# Antibody mutations at a basic strand of Protein FAN

An arginine on a short strand, directly following a lysine and another arginine, marks the site examined here on human Protein FAN (NSMAF). The binder was an antibody Fv.

Target sequence: NISEKLHMECKAEMVTPLVTNPGHVCITDTNLYFQPLNGYPKPVVQITLQDVRRIYKRRHGLMPLGLEVFCTEDDLCSDIYLKFYEPQDRDDLYFYIA

Starting design: VH: EVQLVESGGGLVQPGGSLRLSCAASGFTFSSYHMNWVRQAPGKGLEWVSAISGSYGSTYYADSVKGRFTISRDNSKNTLYLQMNSLRAEDTAVYYCAKGTEVGNTYEFDYWGQGTMVTVSS VL: DIQMTQSPSSLSASVGDRVTITCRASQSISDRLNWYQQKPGKAPKLLIYAASSLQSGVPSRFSGSGSGTDFTLTISSLQPEDFATYYCQQDWQYLTFGQGTRLEIK

Backbone model:
């Protein structure tokens, strides 16, 4: 993705019903990526921003750290839940997508 | 109508222990975070502790960490605060406060009347 | 910890006055700011949440504004029942109250 312009990168966790996977989130002018840390079996998640249907800010405990990303219903885009370590990173990412 | 009624306050010596209770009614208790907020005489409000409804996760202000334990019994719609190793600076009115269910905000929309705790020799 | 500083600590005003009270956070907290009213011997009452959203049952003369570090509570035409102490509270990182602003009759 050398042709894409990177806007933001931060650490985050992808939360699933079974496990929480730490990794890196980045956003470009066209895509949202989540790269799990080495040693975790999950592949890189890529979401085309055009496929994002809705996003919601959520609290995680007493801090506003959660972001739910809902995609179109087709097989090419999955809904994800991201937990950030810093509230500002969550809000910055929300701003780029919204 | 939402009601929160605190009890268990009183006079206790430094180093002593006390358990506060808050009886809740008028809402689905298990769905909401519950909180203790205190106010020393003539002073402002200080958040003390919170407990979630879903998983029972607990949170404490640094000033009470290790000494106070928040708990809840959802079958009795009751919130508790066990206070150990009490100090003079813990003297305050203790309020039970209803927190948020889900979402991005955390405000205290309903409060009890408070119960007074006095820590003195 | 995020410190919340209110100004002024106290003020005197007359019925009918427009009153403003400020709250400053030690770091940016977006719109994560709530306002409460407390009368002597009573529990606090929620007025405003999310910086500017009016709680149900609160008179429209109360309004809130601000984001980032600087927030304002405004009472457009002061009534006798508004003489009280006002607290701000942030919910960005844990939960911290300001020290309070006491509003007295002049």
């Amino acid at each position: 993705n050398i042709s894409e312009k990177l806007h933001m990168e931060c650490k985050a966790e992808m939360v699933t019903p079974l496990v929480t996977n730490p990794g890196h989130v980045c956003i470009t002018d066209t895509n949202l990526y989540f790269q799990p840390l080495n040693g975790y079996p999950k592949p890189v998640v890529q979401i085309t921003l055009q496929d994002v249907r809705r996003i919601y800010k959520r609290r995680h405990g007493l801090m506003p750290l959660g972001l739910e990303v809902f995609c179109t219903e087709d097989d090419l885009c999955s809904d994800i839940y991201l937990k950030f370590y810093e509230p500002q990173d969550r809000d910055d990412l929300y701003f780029y997508i919204a | 109508e939402v009601q929160l009624v605190e009890s268990g306050g009183g006079l206790v010596q430094p180093g002593g222990s006390l358990r506060l209770s808050c009886a809740a009614s008028g809402f689905t208790f298990s769905s909401y975070h519950m909180n203790w907020v205190r106010q020393a005489p003539g002073k402002g409000l200080e958040w003390v502790s919170a407990i979630s409804g879903s998983y029972g996760s607990t949170y404490y202000a640094d000033s009470v960490k290790g000494r106070f334990t928040i708990s809840r019994d959802n079958s009795k719609n009751t919130l508790y605060l066990q206070m150990n190793s009490l100090r003079a600076e813990d003297t305050a009115v203790y309020y039970c406060a209803k927190g948020t269910e889900v979402g991005n905000t955390y405000e205290f929309d309903y409060w009890g009347q408070g119960t007074m705790v006095t820590v003195s020799s | 910890d995020i410190q919340m500083t209110q100004s002024p600590s106290s003020l005197s005003a007359s019925v009918g006055d427009r009153v403003t009270i400020t709250c400053r956070a030690s770091q940016s907290i977006s719109d994560r700011l709530n306002w409460y009213q407390q009368k002597p011997g009573k529990a606090p009452k929620l007025l405003i949440y999310a910086a500017s959203s009016l709680q149900s049952g609160v008179p429209s003369r109360f309004s809130g504004s601000g984001s980032g570090t600087d927030f304002t509570l405004t009472i457009s035409s002061l009534q006798p029942e508004d003489f009280a102490t006002y607290y701000c509270q942030q919910d960005w990182q844990y939960l911290t109250f300001g020290q309070g602003t006491r509003l007295e009759i002049k």

Residues are numbered sequentially along each chain, not by an antibody scheme. Each trial mutated the baseline, the best design up to that point, and was compared with it. All structures and effects are computed predictions, untested by experiment.

## Trial 1: heavy-chain T105I

Heavy-chain T105I was assessed, and the verdict was a predicted loss. Neither the starting design nor this CDR-H3 variant could be placed reliably on the target, so contacts offered no explanation. Threonine was retained.

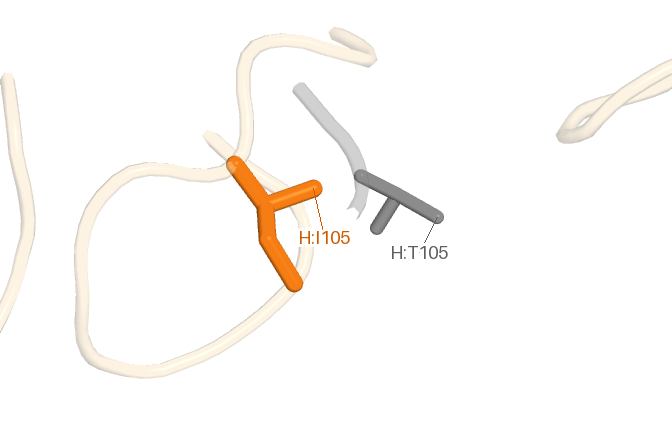
Heavy-chain T105I, with the old binder overlaid on the new model, the old side chain gray and the new one orange; target residues, blue elsewhere, are too distant to be drawn. Only one of the repeated predictions is pictured each time, with dashes for its possible hydrogen bonds; the discussion ignores those that don't recur across predictions.

## Trial 2: heavy-chain N104D

For heavy-chain N104D, the model indicated greatly improved binding. The complex, previously uncertain, became well defined. In CDR-H3, D104 formed a salt bridge with target R90, lay against target K57 and made a backbone hydrogen bond to target R59. A carboxylate probably suited this basic patch better than the neutral amide, despite the like charge of nearby target D91. This variant became the baseline.

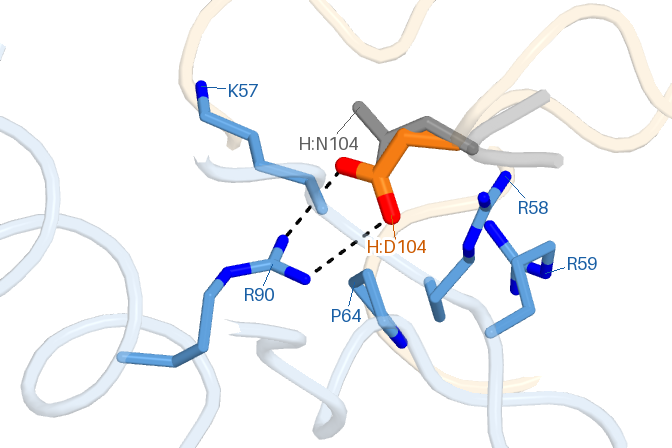
Heavy-chain N104D with target K57, R58, R59, P64 and R90.

## Trial 3: heavy-chain T100H

The heavy-chain T100H variant was predicted to associate less readily than the baseline. Neither residue at this CDR-H3 position touched the target consistently. Heavy-chain D104 gained packing against target R58 and P64, while heavy-chain Y59 lost contact with target G61. These shifts did not clearly explain the decline, and the mutation was dropped.

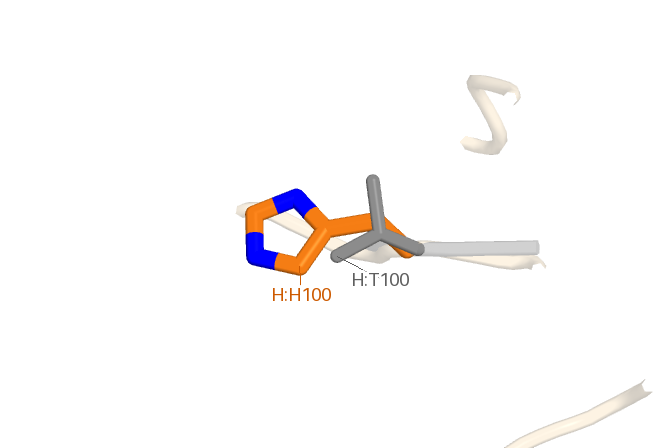
Heavy-chain T100H, with no target residue near enough to draw.

## Trial 4: heavy-chain T100Y

In this model, heavy-chain T100Y appeared to leave the antibody slightly better at binding. Tyrosine, like threonine, made no persistent target contact, leaving the small gain unexplained. The mutation was carried forward.

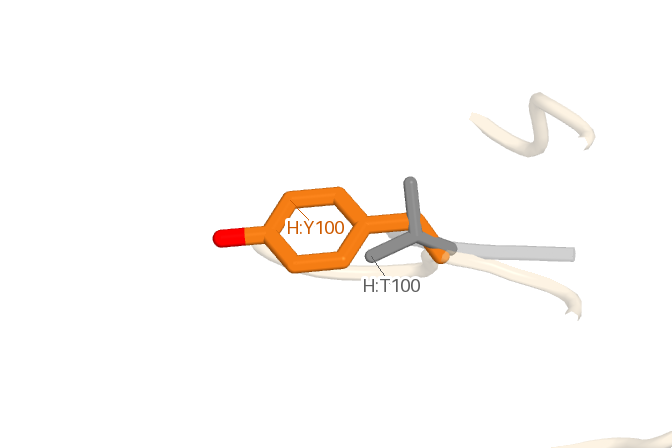
Heavy-chain T100Y, with no target residue within drawing range.

## Trial 5: heavy-chain H33V

The verdict on heavy-chain H33V was a large predicted loss. The CDR-H1 histidine had only grazed target L62, yet with valine the complex was no longer reliably defined. A short, branched side chain may have supported the surrounding loops less well than a ring. The baseline stood.

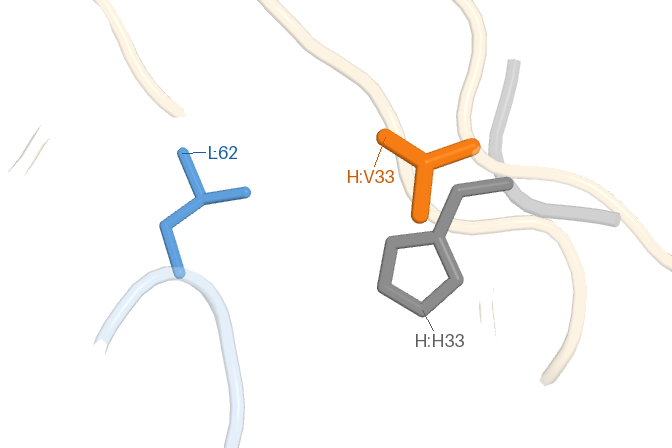
Heavy-chain H33V with target L62.

## Trial 6: heavy-chain H33F + Y59L

Model output for heavy-chain H33F + Y59L indicated severely impaired binding. Previously, heavy-chain H33 had brushed target L62, and Y59 in CDR-H2 had rested against target G61 and L62. The double mutant had no dependable placement, and neither mutation could be blamed individually. Both were discarded.

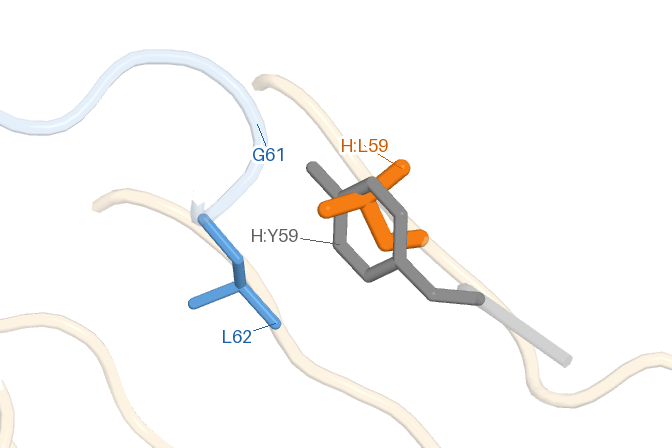
Heavy-chain Y59L with target G61 and L62.

## Trial 7: heavy-chain H33Y + light-chain R32Y

The variant carrying heavy-chain H33Y + light-chain R32Y was expected to associate more readily than the baseline. Heavy-chain Y33 replaced a marginal contact with target L62 by packing against target G61 and hydrogen bonding to its backbone. In CDR-L1, R32 had placed a positive charge near target K57, whereas tyrosine lay against target P64 and hydrogen bonded to target R90.

CDR-H3 also engaged further. Heavy-chain Y100 now contacted target R59 and hydrogen bonded to the target G61 backbone, and heavy-chain G103 formed a main-chain hydrogen bond with target R59. Heavy-chain D104 was no longer close to target D91, and heavy-chain Y59 lost contact with target G61. Reduced repulsion and added hydrogen bonding plausibly both helped, but the mutations' contributions were not separated. Both were kept.

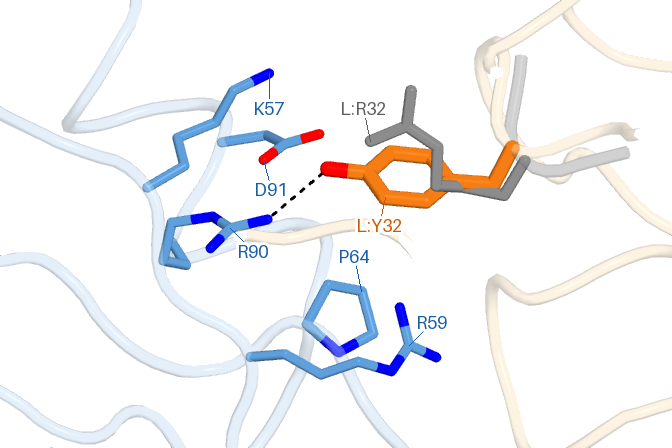
Light-chain R32Y with target K57, R59, P64, R90 and D91.

## Trial 8: heavy-chain A50S

As modelled, heavy-chain A50S left the antibody about as good at binding as before. In CDR-H2, serine packed against target L62, which alanine had scarcely reached, and heavy-chain Y59 regained contact with target G61. The extra packing brought no clear advantage, so alanine stayed.

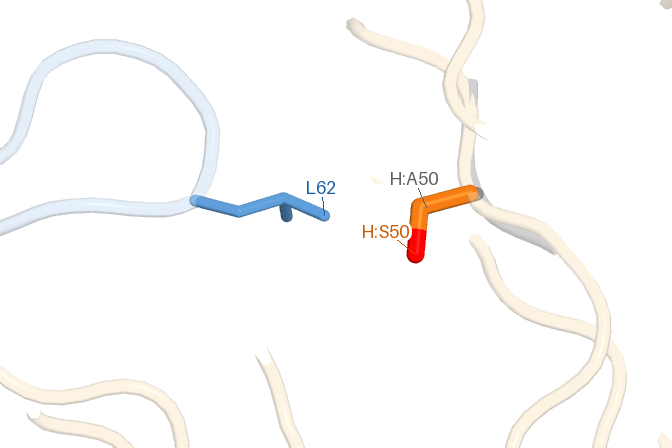
Heavy-chain A50S with target L62.

## Trial 9: light-chain Y32D

Assessment of light-chain Y32D returned a large predicted loss. The tyrosine that had engaged target P64 and R90 was gone, and the antibody's position became uncertain. Although an acid might seem suited to these basic surroundings, this position apparently favored tyrosine's reach and packing surface over a negative charge. The mutation was rejected.

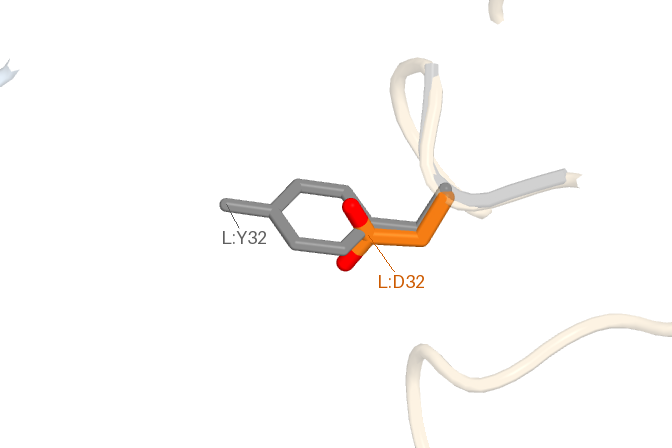
Light-chain Y32D, with the old binder overlaid on the new model and no target residue near enough to draw.

## Trial 10: heavy-chain Y33H + Y106W

For heavy-chain Y33H + Y106W, the model reported greatly impaired binding. Heavy-chain H33 lacked tyrosine's contacts with target G61, while W106 in CDR-H3 preserved packing against target R59 and L62. Heavy-chain Y100 and G103 lost the contacts acquired in trial 7.

Hydrogen bonds appeared from light-chain Y32 to target K57 and from the light-chain W92 backbone to target R59, and heavy-chain Y59 met target G61 again, but these evidently did not compensate. The pattern suggested that heavy-chain Y33 helped position CDR-H3, although the bulkier tryptophan could also have disturbed that loop. Neither mutation was kept.

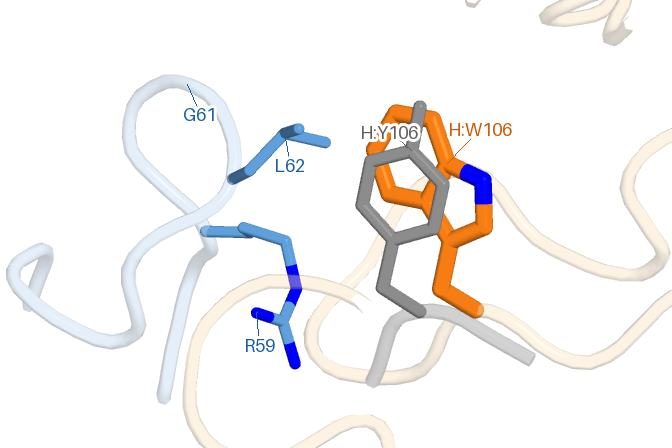
Heavy-chain Y106W with target R59, G61 and L62.

## Trial 11: light-chain Q93H

The light-chain Q93H variant was predicted to associate about as readily as the baseline. In CDR-L3, histidine lay against target M63 as glutamine had, consistent with one largely neutral polar residue standing in for another. Heavy-chain Y59 gained contact with target G61, and light-chain W92 lost contact with target P64. The baseline was unchanged.

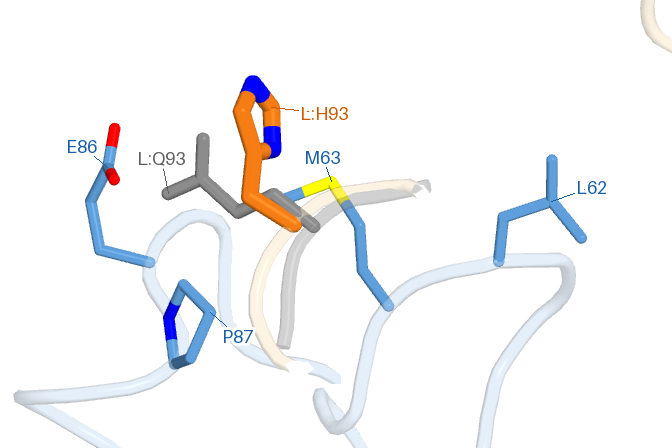
Light-chain Q93H with target L62, M63, E86 and P87.

## Trial 12: light-chain Q93R

In this model, light-chain Q93R appeared to make the antibody better at binding. Arginine maintained the packing against target M63 and added a salt bridge with E86 in a target loop. Its length and positive charge probably supplied what glutamine and histidine could not. The mutation entered the baseline.

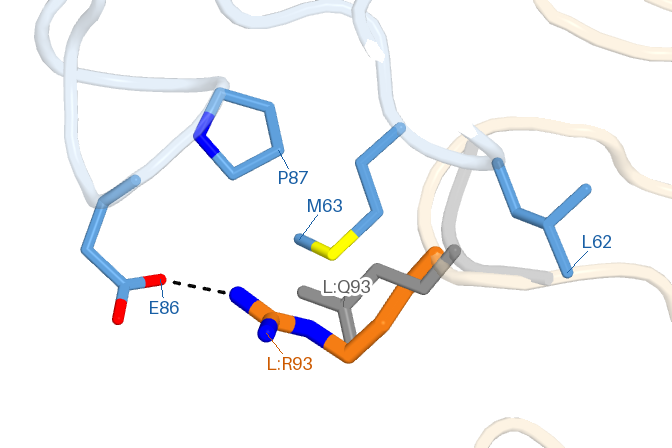
Light-chain Q93R with target L62, M63, E86 and P87.

## Trial 13: heavy-chain Y59D

Heavy-chain Y59D was evaluated, and the predicted effect was neutral. In this baseline, tyrosine contacted target G61 and L62. Aspartate kept only the latter contact, while heavy-chain D104 gained packing against target R58. The ring therefore seemed dispensable here, but the mutation was not adopted.

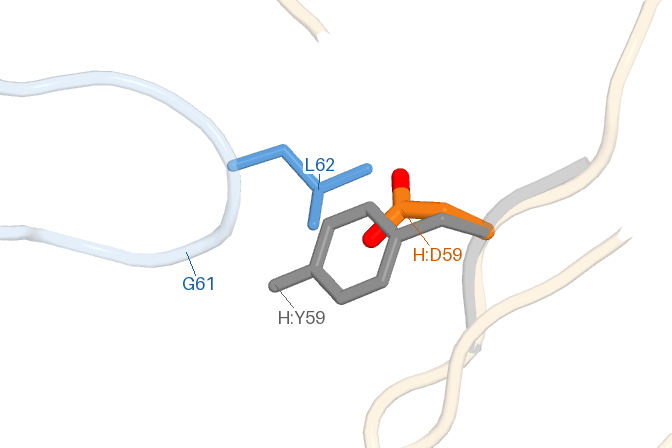
Heavy-chain Y59D with target G61 and L62.

## Trial 14: heavy-chain T105E

Model output for heavy-chain T105E showed essentially unaltered binding. Glutamate, like threonine, only skimmed target R59, although light-chain D91 gained packing against that arginine. The added charge formed no salt bridge, which may explain its lack of effect. Threonine remained.

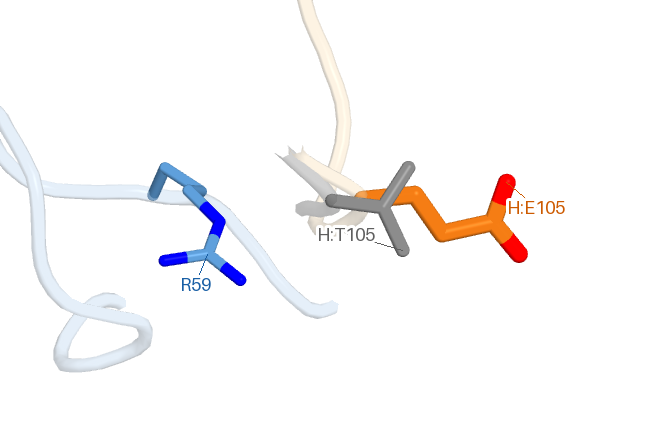
Heavy-chain T105E with target R59.

## Trial 15: heavy-chain D104W

The heavy-chain D104W variant was predicted to associate far less readily than the baseline. Aspartate had engaged target K57, R59 and R90, whereas tryptophan yielded no trustworthy arrangement of the complex. Removal of the charge, also absent from the original asparagine, was a likely cause, possibly compounded by bulk. Aspartate was retained.

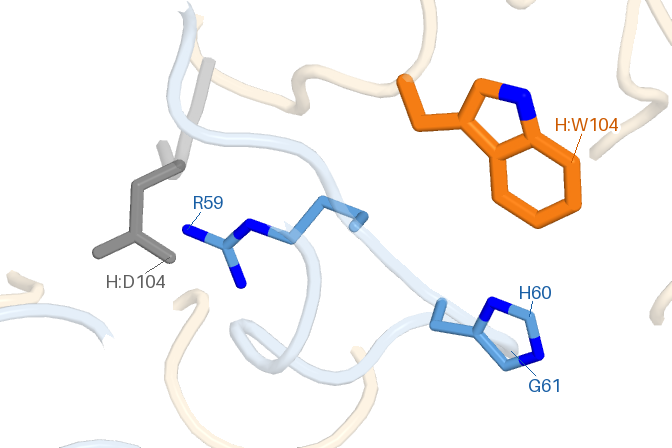
Heavy-chain D104W with target R59, H60 and G61.

## Final design and target preferences

The best design came from trial 12 and combined heavy-chain H33Y + T100Y + N104D with light-chain R32Y + Q93R. Its interface was confidently modelled, and its predicted binding was far better than that of the starting design.

Final design: VH: EVQLVESGGGLVQPGGSLRLSCAASGFTFSSYYMNWVRQAPGKGLEWVSAISGSYGSTYYADSVKGRFTISRDNSKNTLYLQMNSLRAEDTAVYYCAKGYEVGDTYEFDYWGQGTMVTVSS VL: DIQMTQSPSSLSASVGDRVTITCRASQSISDYLNWYQQKPGKAPKLLIYAASSLQSGVPSRFSGSGSGTDFTLTISSLQPEDFATYYCQQDWRYLTFGQGTRLEIK

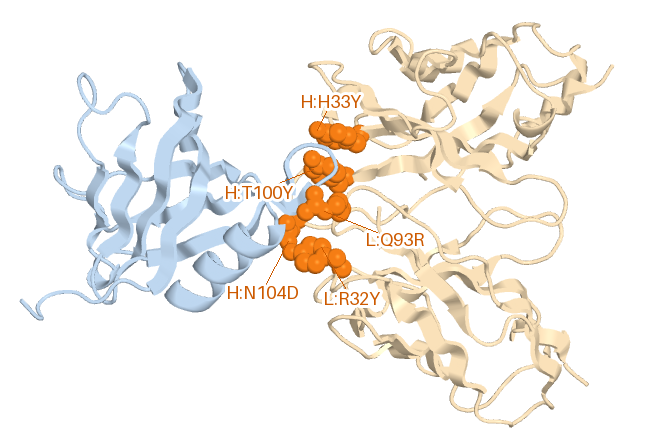
The whole final complex, with the target pale blue, the binder pale orange and side chains that differ from the start as orange spheres.

The predictions favored a binder that surrounded target R59. Heavy-chain Y100 and Y106 packed against it, heavy-chain Y100 and G103 hydrogen bonded to its backbone, and light-chain D91 paired with its charge. Aromatic residues covered the adjoining target G61, L62 and M63, with heavy-chain Y33, W47, Y59 and Y106 and light-chain Y94 sharing that surface. Light-chain W92 lay against the target helix at P87, Q88 and D91.

Among the mutated positions, the predictions favored charges with a specific partner: a small acid at heavy-chain 104 for target R90, and a long basic residue at light-chain 93 for target E86. They also favored tyrosine, which can both pack and hydrogen bond, at heavy-chain 33 and light-chain 32, introduced together, and slightly at heavy-chain 100. Heavy-chain A50S, Y59D and T105E were tolerated without benefit.

The single substitutions predicted to be worth avoiding were valine at heavy-chain 33, histidine at heavy-chain 100, tryptophan at heavy-chain 104, aspartate at light-chain 32 and, in the poorly defined starting complex, isoleucine at heavy-chain 105. The heavy-chain pairs H33F + Y59L and Y33H + Y106W were also disfavored. Basic as the site was, an added acid improved predicted binding only where it formed a salt bridge.